Substitutions in a nanobody against a bacterial thioredoxin family protein

The target, a bacterial thioredoxin family protein: MPHIDDKGRRIMSVIRLLHTEGCHAYHEAFDEIEKALKEKGLPVRFEAVLITSEKEASEHKFFGSPAVQVNGQDVDPKAKMVTKYGASSCRPYFWKGKSYDYPPKEMILESLK

The starting nanobody and first baseline, numbered sequentially along its chain: QVQLVESGGGLVQAGGSLTLSCVASGRTESILAMGWFRQAPGKEREFVAAINWIGGSTNYADSVKGRFTISRDDAKNTVYLQMNSLKPEETAVYYCAADNYYGDPFEVDTVDYWGQGTQVTVSS

Here is the predicted structure of the unmutated complex.
């Protein structure tokens, strides 16, 4: 279902890129988001969120940097199993037999469906 | 939470050139597009040019195509507007604009952040 943003614009999704200070894979995650948005072409609102405390991590359901959320849900299906949040600096991603330091474009695209 | 500061405006003879700059500061990591609008006395604010961070694509108003060029410097969060072959009717206040919205259009009602404007005056 489309959403309406604070300017009355129709959007399909809100995408958040969450990260800790100095996250080495931030730019790679941003590049993967760009690739996904270019492929989909749907209107979205983008937010970058810097996590600086354990409280902020809990509030955003953040458990490792970088994280990508679509409409508040982490793009990694394994995030459903996470029971502890924290301001951790690094987290691995696994997708179709490969590991990454950032969520690959295909993982993001699955969440934009 | 984003501030935009324009510079480079001034007085120029018809046929002359001018370069405008816009520096973004604050919470700039969410910006997906930057661009320029202008407003002549007694007229509505109108789109001039924009550049998207995604893909680097540019768009121009028909009236400026071929004469104006928008470019960016990622490292400085700065956008430039090179204006060549200026005409007296391009006298206006030029405003920098920024958006954290991916999708068309980049229009007056959908811009997230505005600068305070810089005057460009093109004399006959």
């Amino acid at each position: 279902m489309p959403h309406i943003d604070d300017k009355g614009r129709r959007i399909m999704s809100v995408i958040r890129l969450l990260h800790t200070e100095g996250c080495h894979a931030y730019h790679e995650a941003f590049d993967e988001i760009e690739k996904a948005l270019k492929e989909k072409g749907l209107p979205v609102r983008f937010e970058a969120v810097l996590i600086t405390s354990e409280k902020e991590a809990s509030e955003h359901k953040f458990f490792g940097s970088p994280a990508v959320q679509v409409n508040g849900q982490d793009v990694d299906p394994k995030a459903k199993m996470v029971t502890k949040y924290g301001a951790s600096s690094c987290r691995p991603y696994f997708w179709k037999g490969k590991s990454y330091d950032y969520p690959p474009k295909e993982m993001i695209l699955e969440s934009l469906k | 939470q984003v501030q935009l500061v324009e510079s480079g405006g001034g007085l120029v003879q018809a046929g002359g050139s001018l370069t405008l700059s816009c520096v973004a500061s604050g919470r700039t990591e969410s910006i997906l597009a930057m661009g320029w609008f202008r407003q002549a006395p007694g007229k509505e604010r109108e789109f001039v040019a924009a550049i998207n961070w995604i893909g680097g694509s540019t768009n121009y108003a028909d009236s400026v195509k071929g004469r104006f060029t928008i470019s960016r410097d990622d490292a400085k969060n700065t956008v430039y507007l090179q204006m060549n072959s200026l005409k007296p009717e391009e006298t206006a206040v030029y405003y920098c604009a920024a958006d954290n919205y991916y999708g068309d259009p980049f229009e007056v009602d959908t811009v997230d952040y505005w600068g305070q404007g810089t005057q460009v005056t093109v004399s006959s």

Every structure and outcome here is a computed prediction, not a laboratory measurement.

Candidate 1. Problem: The binder's Trp53, in CDR2, grazes the target's Glu34, and its Val111, in CDR3, grazes the target's Lys7. Is Trp53→Lys + Val111→Tyr predicted to help, hurt or be neutral? Solution: It hurts, and the baseline stays. The variant cannot be placed reliably on the target. Such light contacts explain little, and neither substitution can be blamed individually.

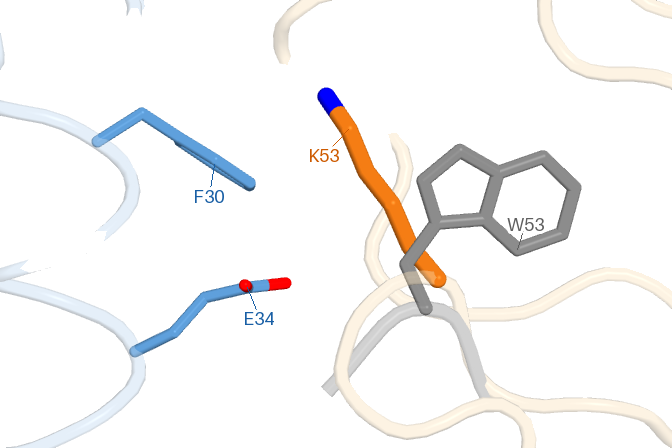
Trp53→Lys, overlaid on the earlier pose near the target's Phe30 and Glu34, with the old side chain gray, the new one orange and target residues blue. In every panel, a dashed line is a polar contact in that particular model; the text follows the consensus of the predictions, so the two can differ.

Candidate 2. Problem: Thr110, in CDR3, lies against the target's Arg9 and hydrogen-bonds to it through its own backbone. Does Thr110→Val make the modelled binder stickier? Solution: No, it is predicted to be about equally sticky, so threonine stays. Valine keeps both contacts and also touches the target's Lys7. The two side chains have similar shapes, and the hydroxyl appears dispensable.

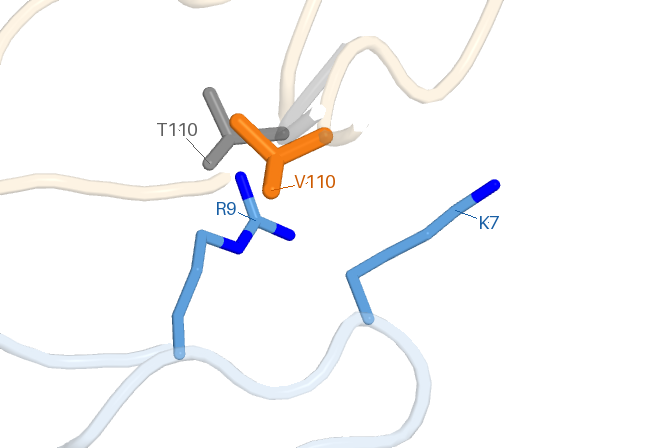
Thr110→Val beside the target's Lys7 and Arg9.

Candidate 3. Problem: Ile54, in CDR2, rests on Glu34, Leu37 and Lys38 of a target helix. Should Ile54→Pro be considered a predicted downgrade? Solution: Yes, a downgrade, and it is dropped. No dependable pose emerges. Proline probably cannot cover the helix as isoleucine does, and its ring may also constrain the loop.

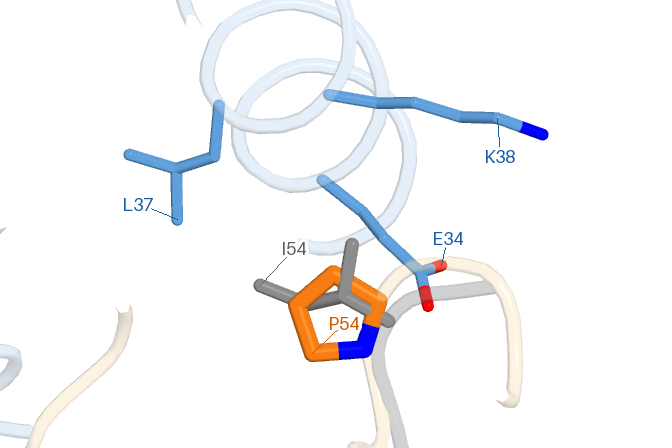
Ile54→Pro beside the target's Glu34, Leu37 and Lys38.

Candidate 4. Problem: Tyr101, in CDR3, nestles against the target's Arg9, Ile11 and Pro43 and hydrogen-bonds to the backbone of its Arg10. Would you expect Tyr101→Lys to destabilise the complex? Solution: Yes, the complex is likely destabilised, so tyrosine stays. The binding position becomes uncertain. Lysine presumably loses the ring's broad contact while bringing positive charge to an already basic patch.

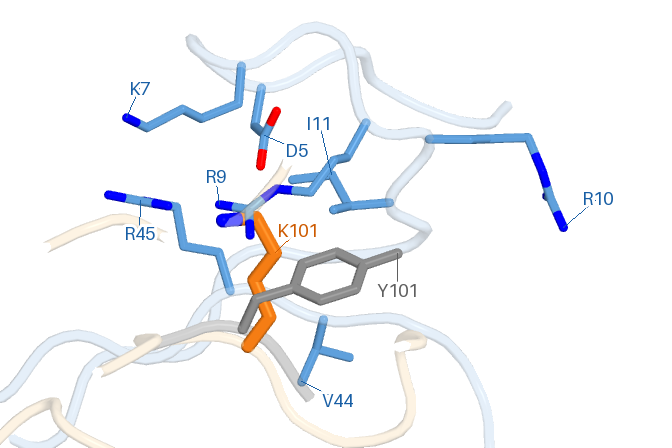
Tyr101→Lys, overlaid on the earlier pose near the target's Arg9, Arg10, Ile11 and Arg45.

Candidate 5. Problem: Arg27, in CDR1, hydrogen-bonds to the backbone of the target's Ala48. How would you rate Arg27→Asn: helpful, harmful or neutral? Solution: It is predicted to help greatly and becomes the baseline. Asparagine keeps the bond. The binder's Glu29 trades its contact with Ala48 for a hydrogen bond to the target's His19, while the binder's Asn100 loses its contacts with the target's Arg45. A shorter, uncharged side chain may let CDR1 settle better.

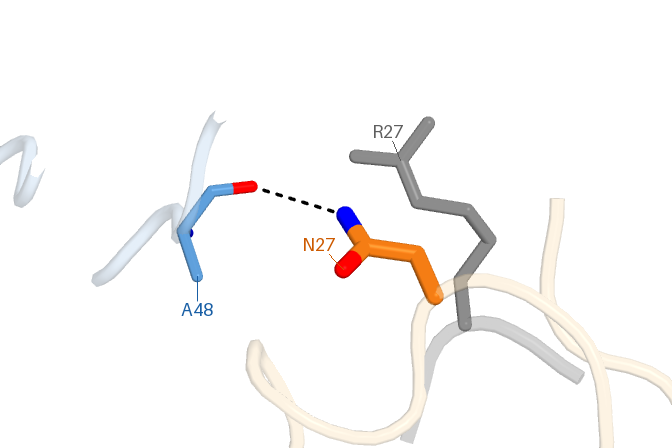
Arg27→Asn beside the target's Ala48.

Candidate 6. Problem: Ser30, in CDR1, also bonds to the target's Ala48 backbone, and Tyr101 still lies against the target's Arg9, Ile11 and Pro43. Is the binder expected to be stickier with Ser30→Ala + Tyr101→Lys? Solution: No, much less sticky in the prediction, and both are discarded. The pose is unresolved. Alanine has no hydroxyl to offer, but Lys101 already hurts alone, so alanine's share is unknown.

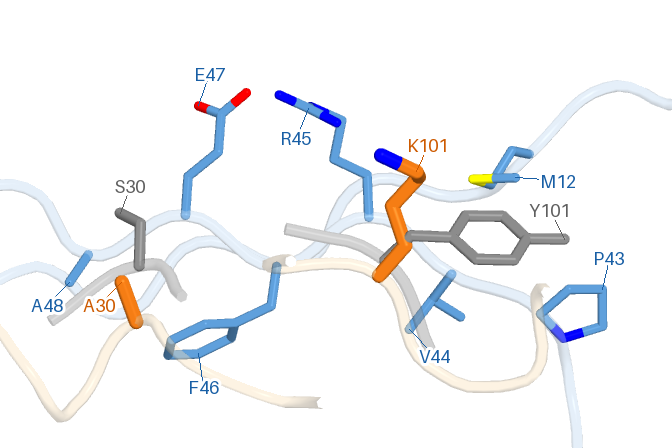
Ser30→Ala + Tyr101→Lys along the target's Pro43 to Ala48.

Candidate 7. Problem: Gly103, in CDR3, only brushes the target's Pro43. Does Gly103→Arg count as a predicted downgrade? Solution: Yes, a large one, so glycine stays. No convincing placement is found. The loop may need glycine's flexibility or small size, and arginine adds positive charge near the target's Arg9.

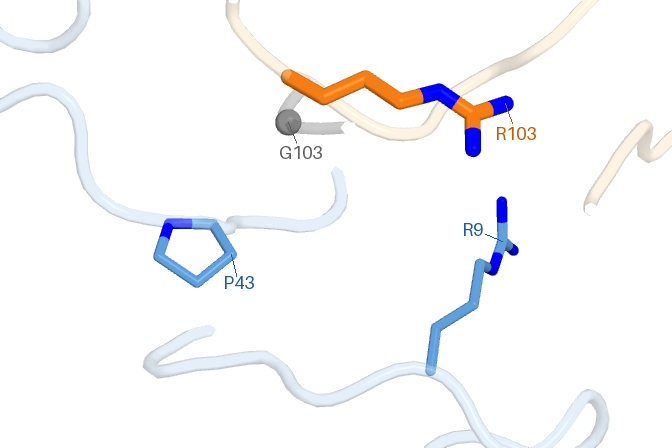
Gly103→Arg near the target's Arg9 and Pro43.

Candidate 8. Problem: Neither Asn52, in CDR2, nor Pro105, in CDR3, touches the target consistently. Would you expect Asn52→Ser + Pro105→Asp to destabilise the complex? Solution: No, the complex is likely stabilised, and both enter the baseline. Neither new residue makes a lasting contact, so contacts do not explain the gain. Loop shape or overall charge might, but the two substitutions cannot be separated.

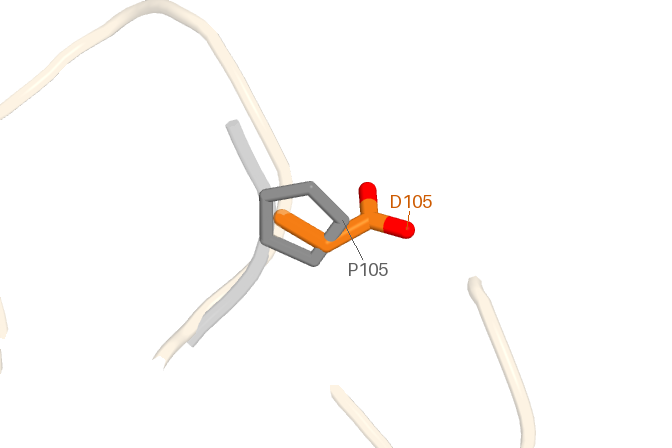
Pro105→Asp, with no target residue close enough to draw.

Candidate 9. Problem: Leu32, in CDR1, sits against the target's helical Phe30 and strand residue Phe46. Is Leu32→Trp predicted to help, hurt or be neutral? Solution: It hurts badly, and leucine stays. The variant has no trustworthy pose. Leucine seems to fit closely between the two rings, where tryptophan is probably too bulky.

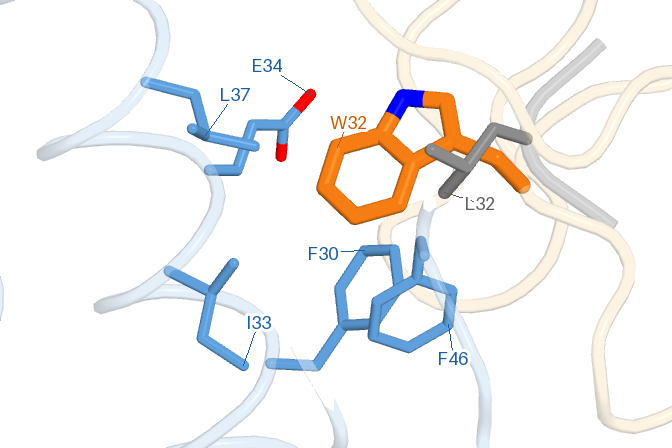
Leu32→Trp near the target's Phe30, Leu37 and Phe46.

Candidate 10. Problem: Glu29, in CDR1, hydrogen-bonds to the target's His19. Tyr102, in CDR3, touches the target's Leu37 and pairs backbone to backbone with its Val44. Does Glu29→Ile + Tyr102→Ser make the modelled binder stickier? Solution: No, it is predicted to be far less sticky and is set aside. Ile29 meets the target's Tyr26 and Phe30 instead of His19. Ser102 keeps the pairing and adds a bond to Val44's backbone, but leaves Leu37. The binder's Gly55 also loses its backbone bond to the target's Glu34. The new contacts apparently cannot repay these losses, though either substitution could be responsible.

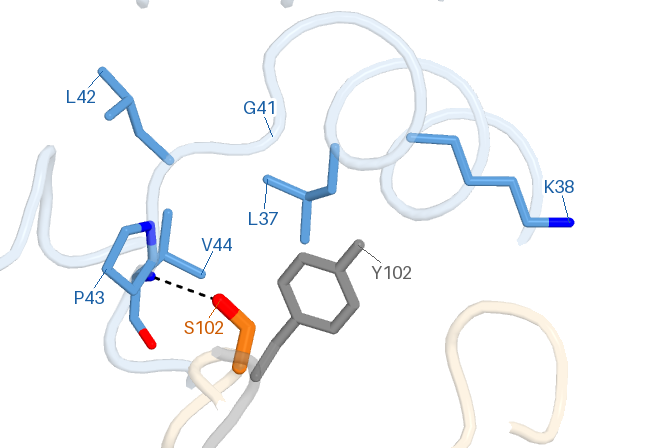
Tyr102→Ser near the target's Leu37, Pro43 and Val44.

Candidate 11. Problem: Glu29 bonds to the target's His19, and Leu32 meets the target's Phe30 and Phe46. Should Glu29→Gly + Leu32→Ala be considered a predicted downgrade? Solution: Yes, a severe one, and the baseline holds. The binder finds no settled position. Shortening both side chains probably removes a polar and a hydrophobic anchor together, with their shares unknown.

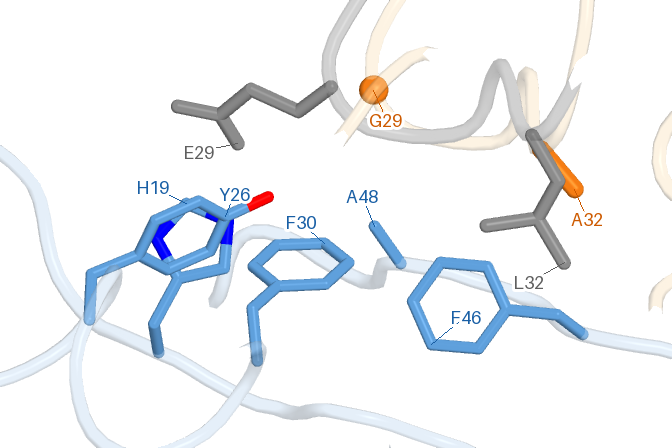
Glu29→Gly + Leu32→Ala near the target's His19, Phe30 and Phe46.

Candidate 12. Problem: Ile54 now contacts the target's Glu34 and Lys38. Would you expect Ile54→Lys to destabilise the complex? Solution: Yes, the complex is likely destabilised, so isoleucine stays. Lysine lies against the target's Phe30 instead and forms no salt bridge with Glu34. The binder's Asn100 gains a bond to the target's Phe46 backbone, but its Gly55 loses the bond to Glu34. Taken with proline, this suggests that the helix favors isoleucine's branched, nonpolar shape.

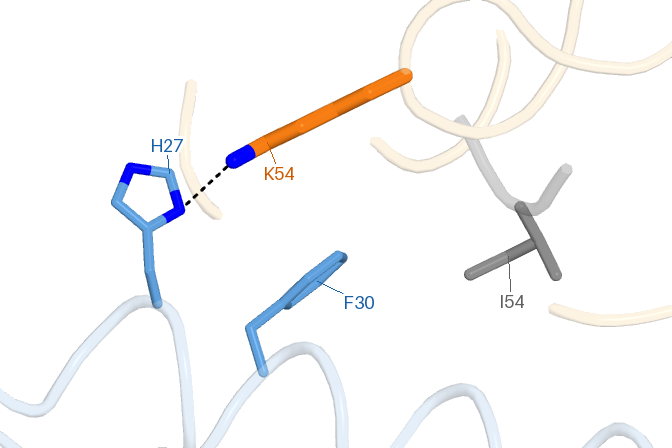
Ile54→Lys near the target's His27 and Phe30, with the old binder overlaid on the new pose.

Candidate 13. Problem: In CDR3, Asn100 pairs backbone to backbone with the target's Phe46, while Phe106 has no regular target contact. How would you rate Asn100→Phe + Phe106→Met? Solution: The pair is predicted to help and joins the baseline. Phe100 keeps the pairing, and Met106 likewise has no regular contact. The binder's Ile54 regains the target's Leu37, and its Tyr102 now rests against the target's Val44. The loops may seat more snugly, though neither substitution can claim the credit alone.

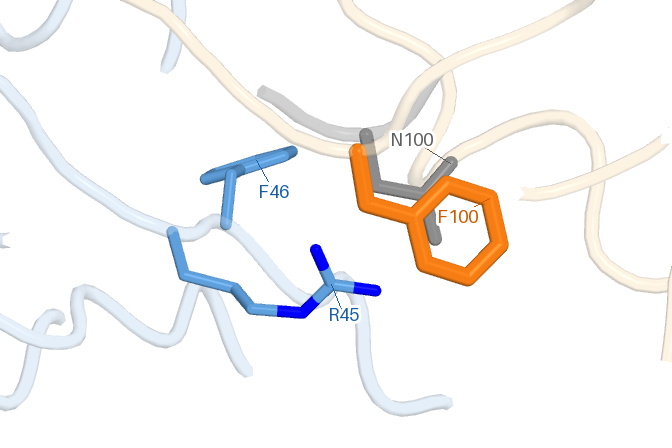
Asn100→Phe beside the target's Arg45 and Phe46.

Candidate 14. Problem: Asp99, in CDR3, forms a salt bridge with Arg9 on a target strand. Is the binder expected to be stickier with Asp99→Lys? Solution: No, far less sticky in the prediction, so aspartate stays. No reliable complex is modelled. Reversing the charge presumably turns attraction to Arg9 into repulsion.

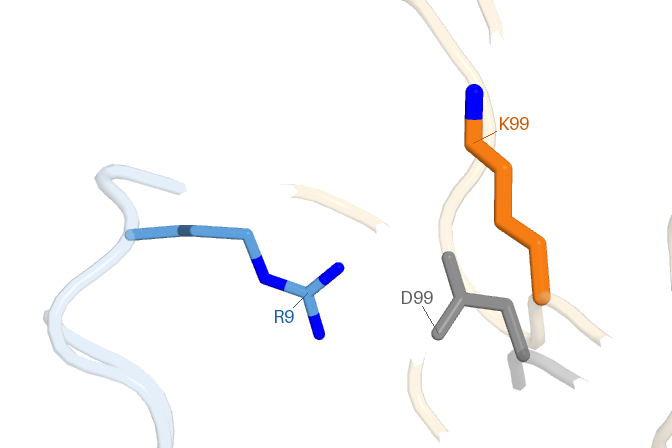
Asp99→Lys beside the target's Arg9.

Candidate 15. Problem: Asp99 bridges to the target's Arg9, while Tyr102 covers the target's Leu37 and Val44 and pairs with Val44's backbone. Is Asp99→Asn + Tyr102→Thr a predicted downgrade? Solution: Yes, a large downgrade, and neither is kept. The pose is left in doubt. Asparagine cannot form a salt bridge and threonine lacks the ring's reach, so either or both may be responsible.

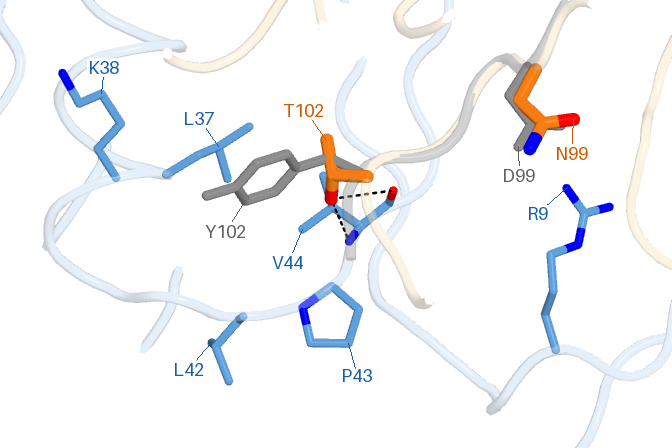
Asp99→Asn + Tyr102→Thr near the target's Arg9, Leu37 and Val44.

Candidate 16. Problem: Asp112, in CDR3, forms salt bridges with the target's Arg9 and Arg45 but lies near its like-charged Asp6. Asp99 shares Arg9. Would you expect Asp99→Asn + Asp112→Asn to destabilise the complex? Solution: Yes, the complex is likely much destabilised, and both aspartates stay. No clear binding mode remains. Losing the salt bridges probably outweighs any relief of repulsion from Asp6.

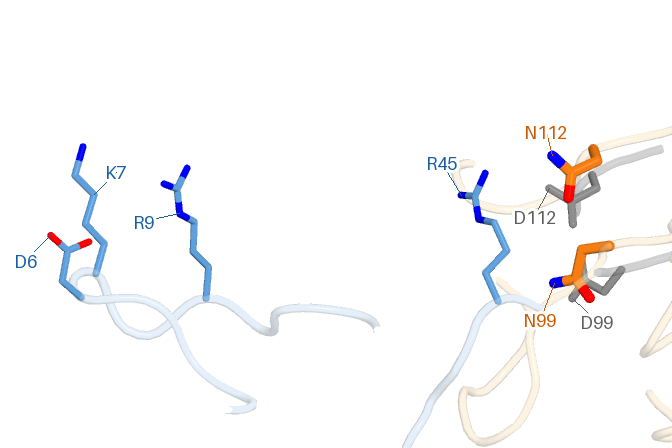
Asp99→Asn + Asp112→Asn near the target's Asp6, Arg9 and Arg45.

Candidate 17. Problem: Glu29 bonds to the target's His19 and touches its Tyr26. Ser30 touches the target's Glu47 and bonds to its Ala48 backbone. Is Glu29→Ala + Ser30→Arg predicted to help, hurt or be neutral? Solution: It hurts greatly and is dropped. The binder cannot be positioned with confidence. Alanine cannot make the His19 bond, and arginine may crowd the strand despite the nearby Glu47, but their effects are not separated.

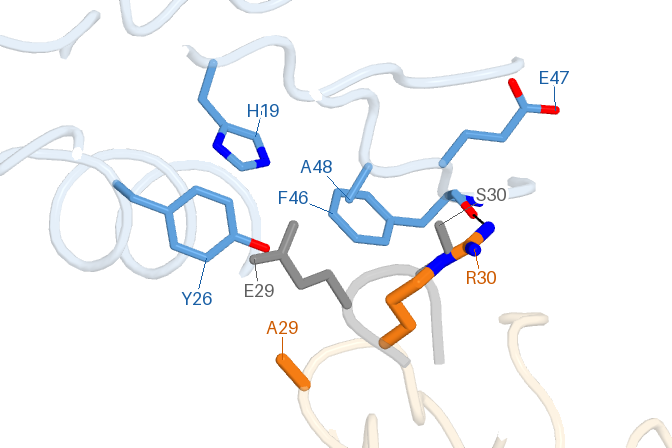
Glu29→Ala + Ser30→Arg near the target's His19, Tyr26, Glu47 and Ala48.

Candidate 18. Problem: Asp112 bridges the target's Arg9 and Arg45, close to its Asp6. Does Asp112→Glu make the modelled binder stickier? Solution: No, it is predicted to be much less sticky, so aspartate stays. No credible pose appears. Charge is unchanged, which suggests that one extra carbon misplaces the carboxylate between the arginines.

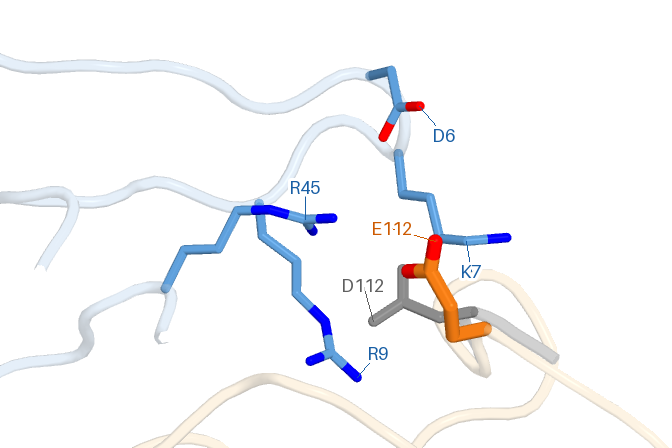
Asp112→Glu near the target's Asp6, Arg9 and Arg45.

The best design is candidate 13, carrying Arg27→Asn + Asn52→Ser + Asn100→Phe + Pro105→Asp + Phe106→Met. It is predicted to be far better than the start, with moderate confidence in its interface.

Its sequence: QVQLVESGGGLVQAGGSLTLSCVASGNTESILAMGWFRQAPGKEREFVAAISWIGGSTNYADSVKGRFTISRDDAKNTVYLQMNSLKPEETAVYYCAADFYYGDDMEVDTVDYWGQGTQVTVSS

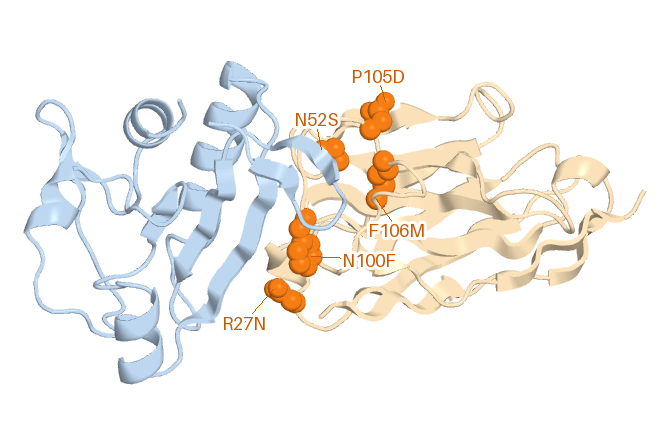
The whole final complex, with the target pale blue, the binder pale orange and side chains that differ from the start as orange spheres.

What does this target want from a binder? The predictions favor aspartates at binder positions 99 and 112 facing the target's Arg9 and Arg45, with length as well as charge mattering at 112. Between them, binder residues 100 and 102 pair through their backbones with the target's Phe46 and Val44. Tyrosine suits 101, over the target's Arg9, Ile11 and Pro43, and probably 102, over its Leu37. Medium-sized hydrophobic side chains suit the helix side: the binder's Leu32 against Phe30 and Phe46, and its Ile54 against Glu34, Leu37 and Lys38. In CDR1, asparagine is preferred to arginine at 27, and Glu29 and Ser30 supply hydrogen bonds to the target's His19 and Ala48, though neither is changed alone.

The predictions disfavor positive charge at binder positions 99, 101 and 103, tryptophan at 32, proline or lysine at 54, and neutralising both aspartates or lengthening Asp112. The gains all leave the salt bridges and hydrophobic anchors in place and change the residues around them.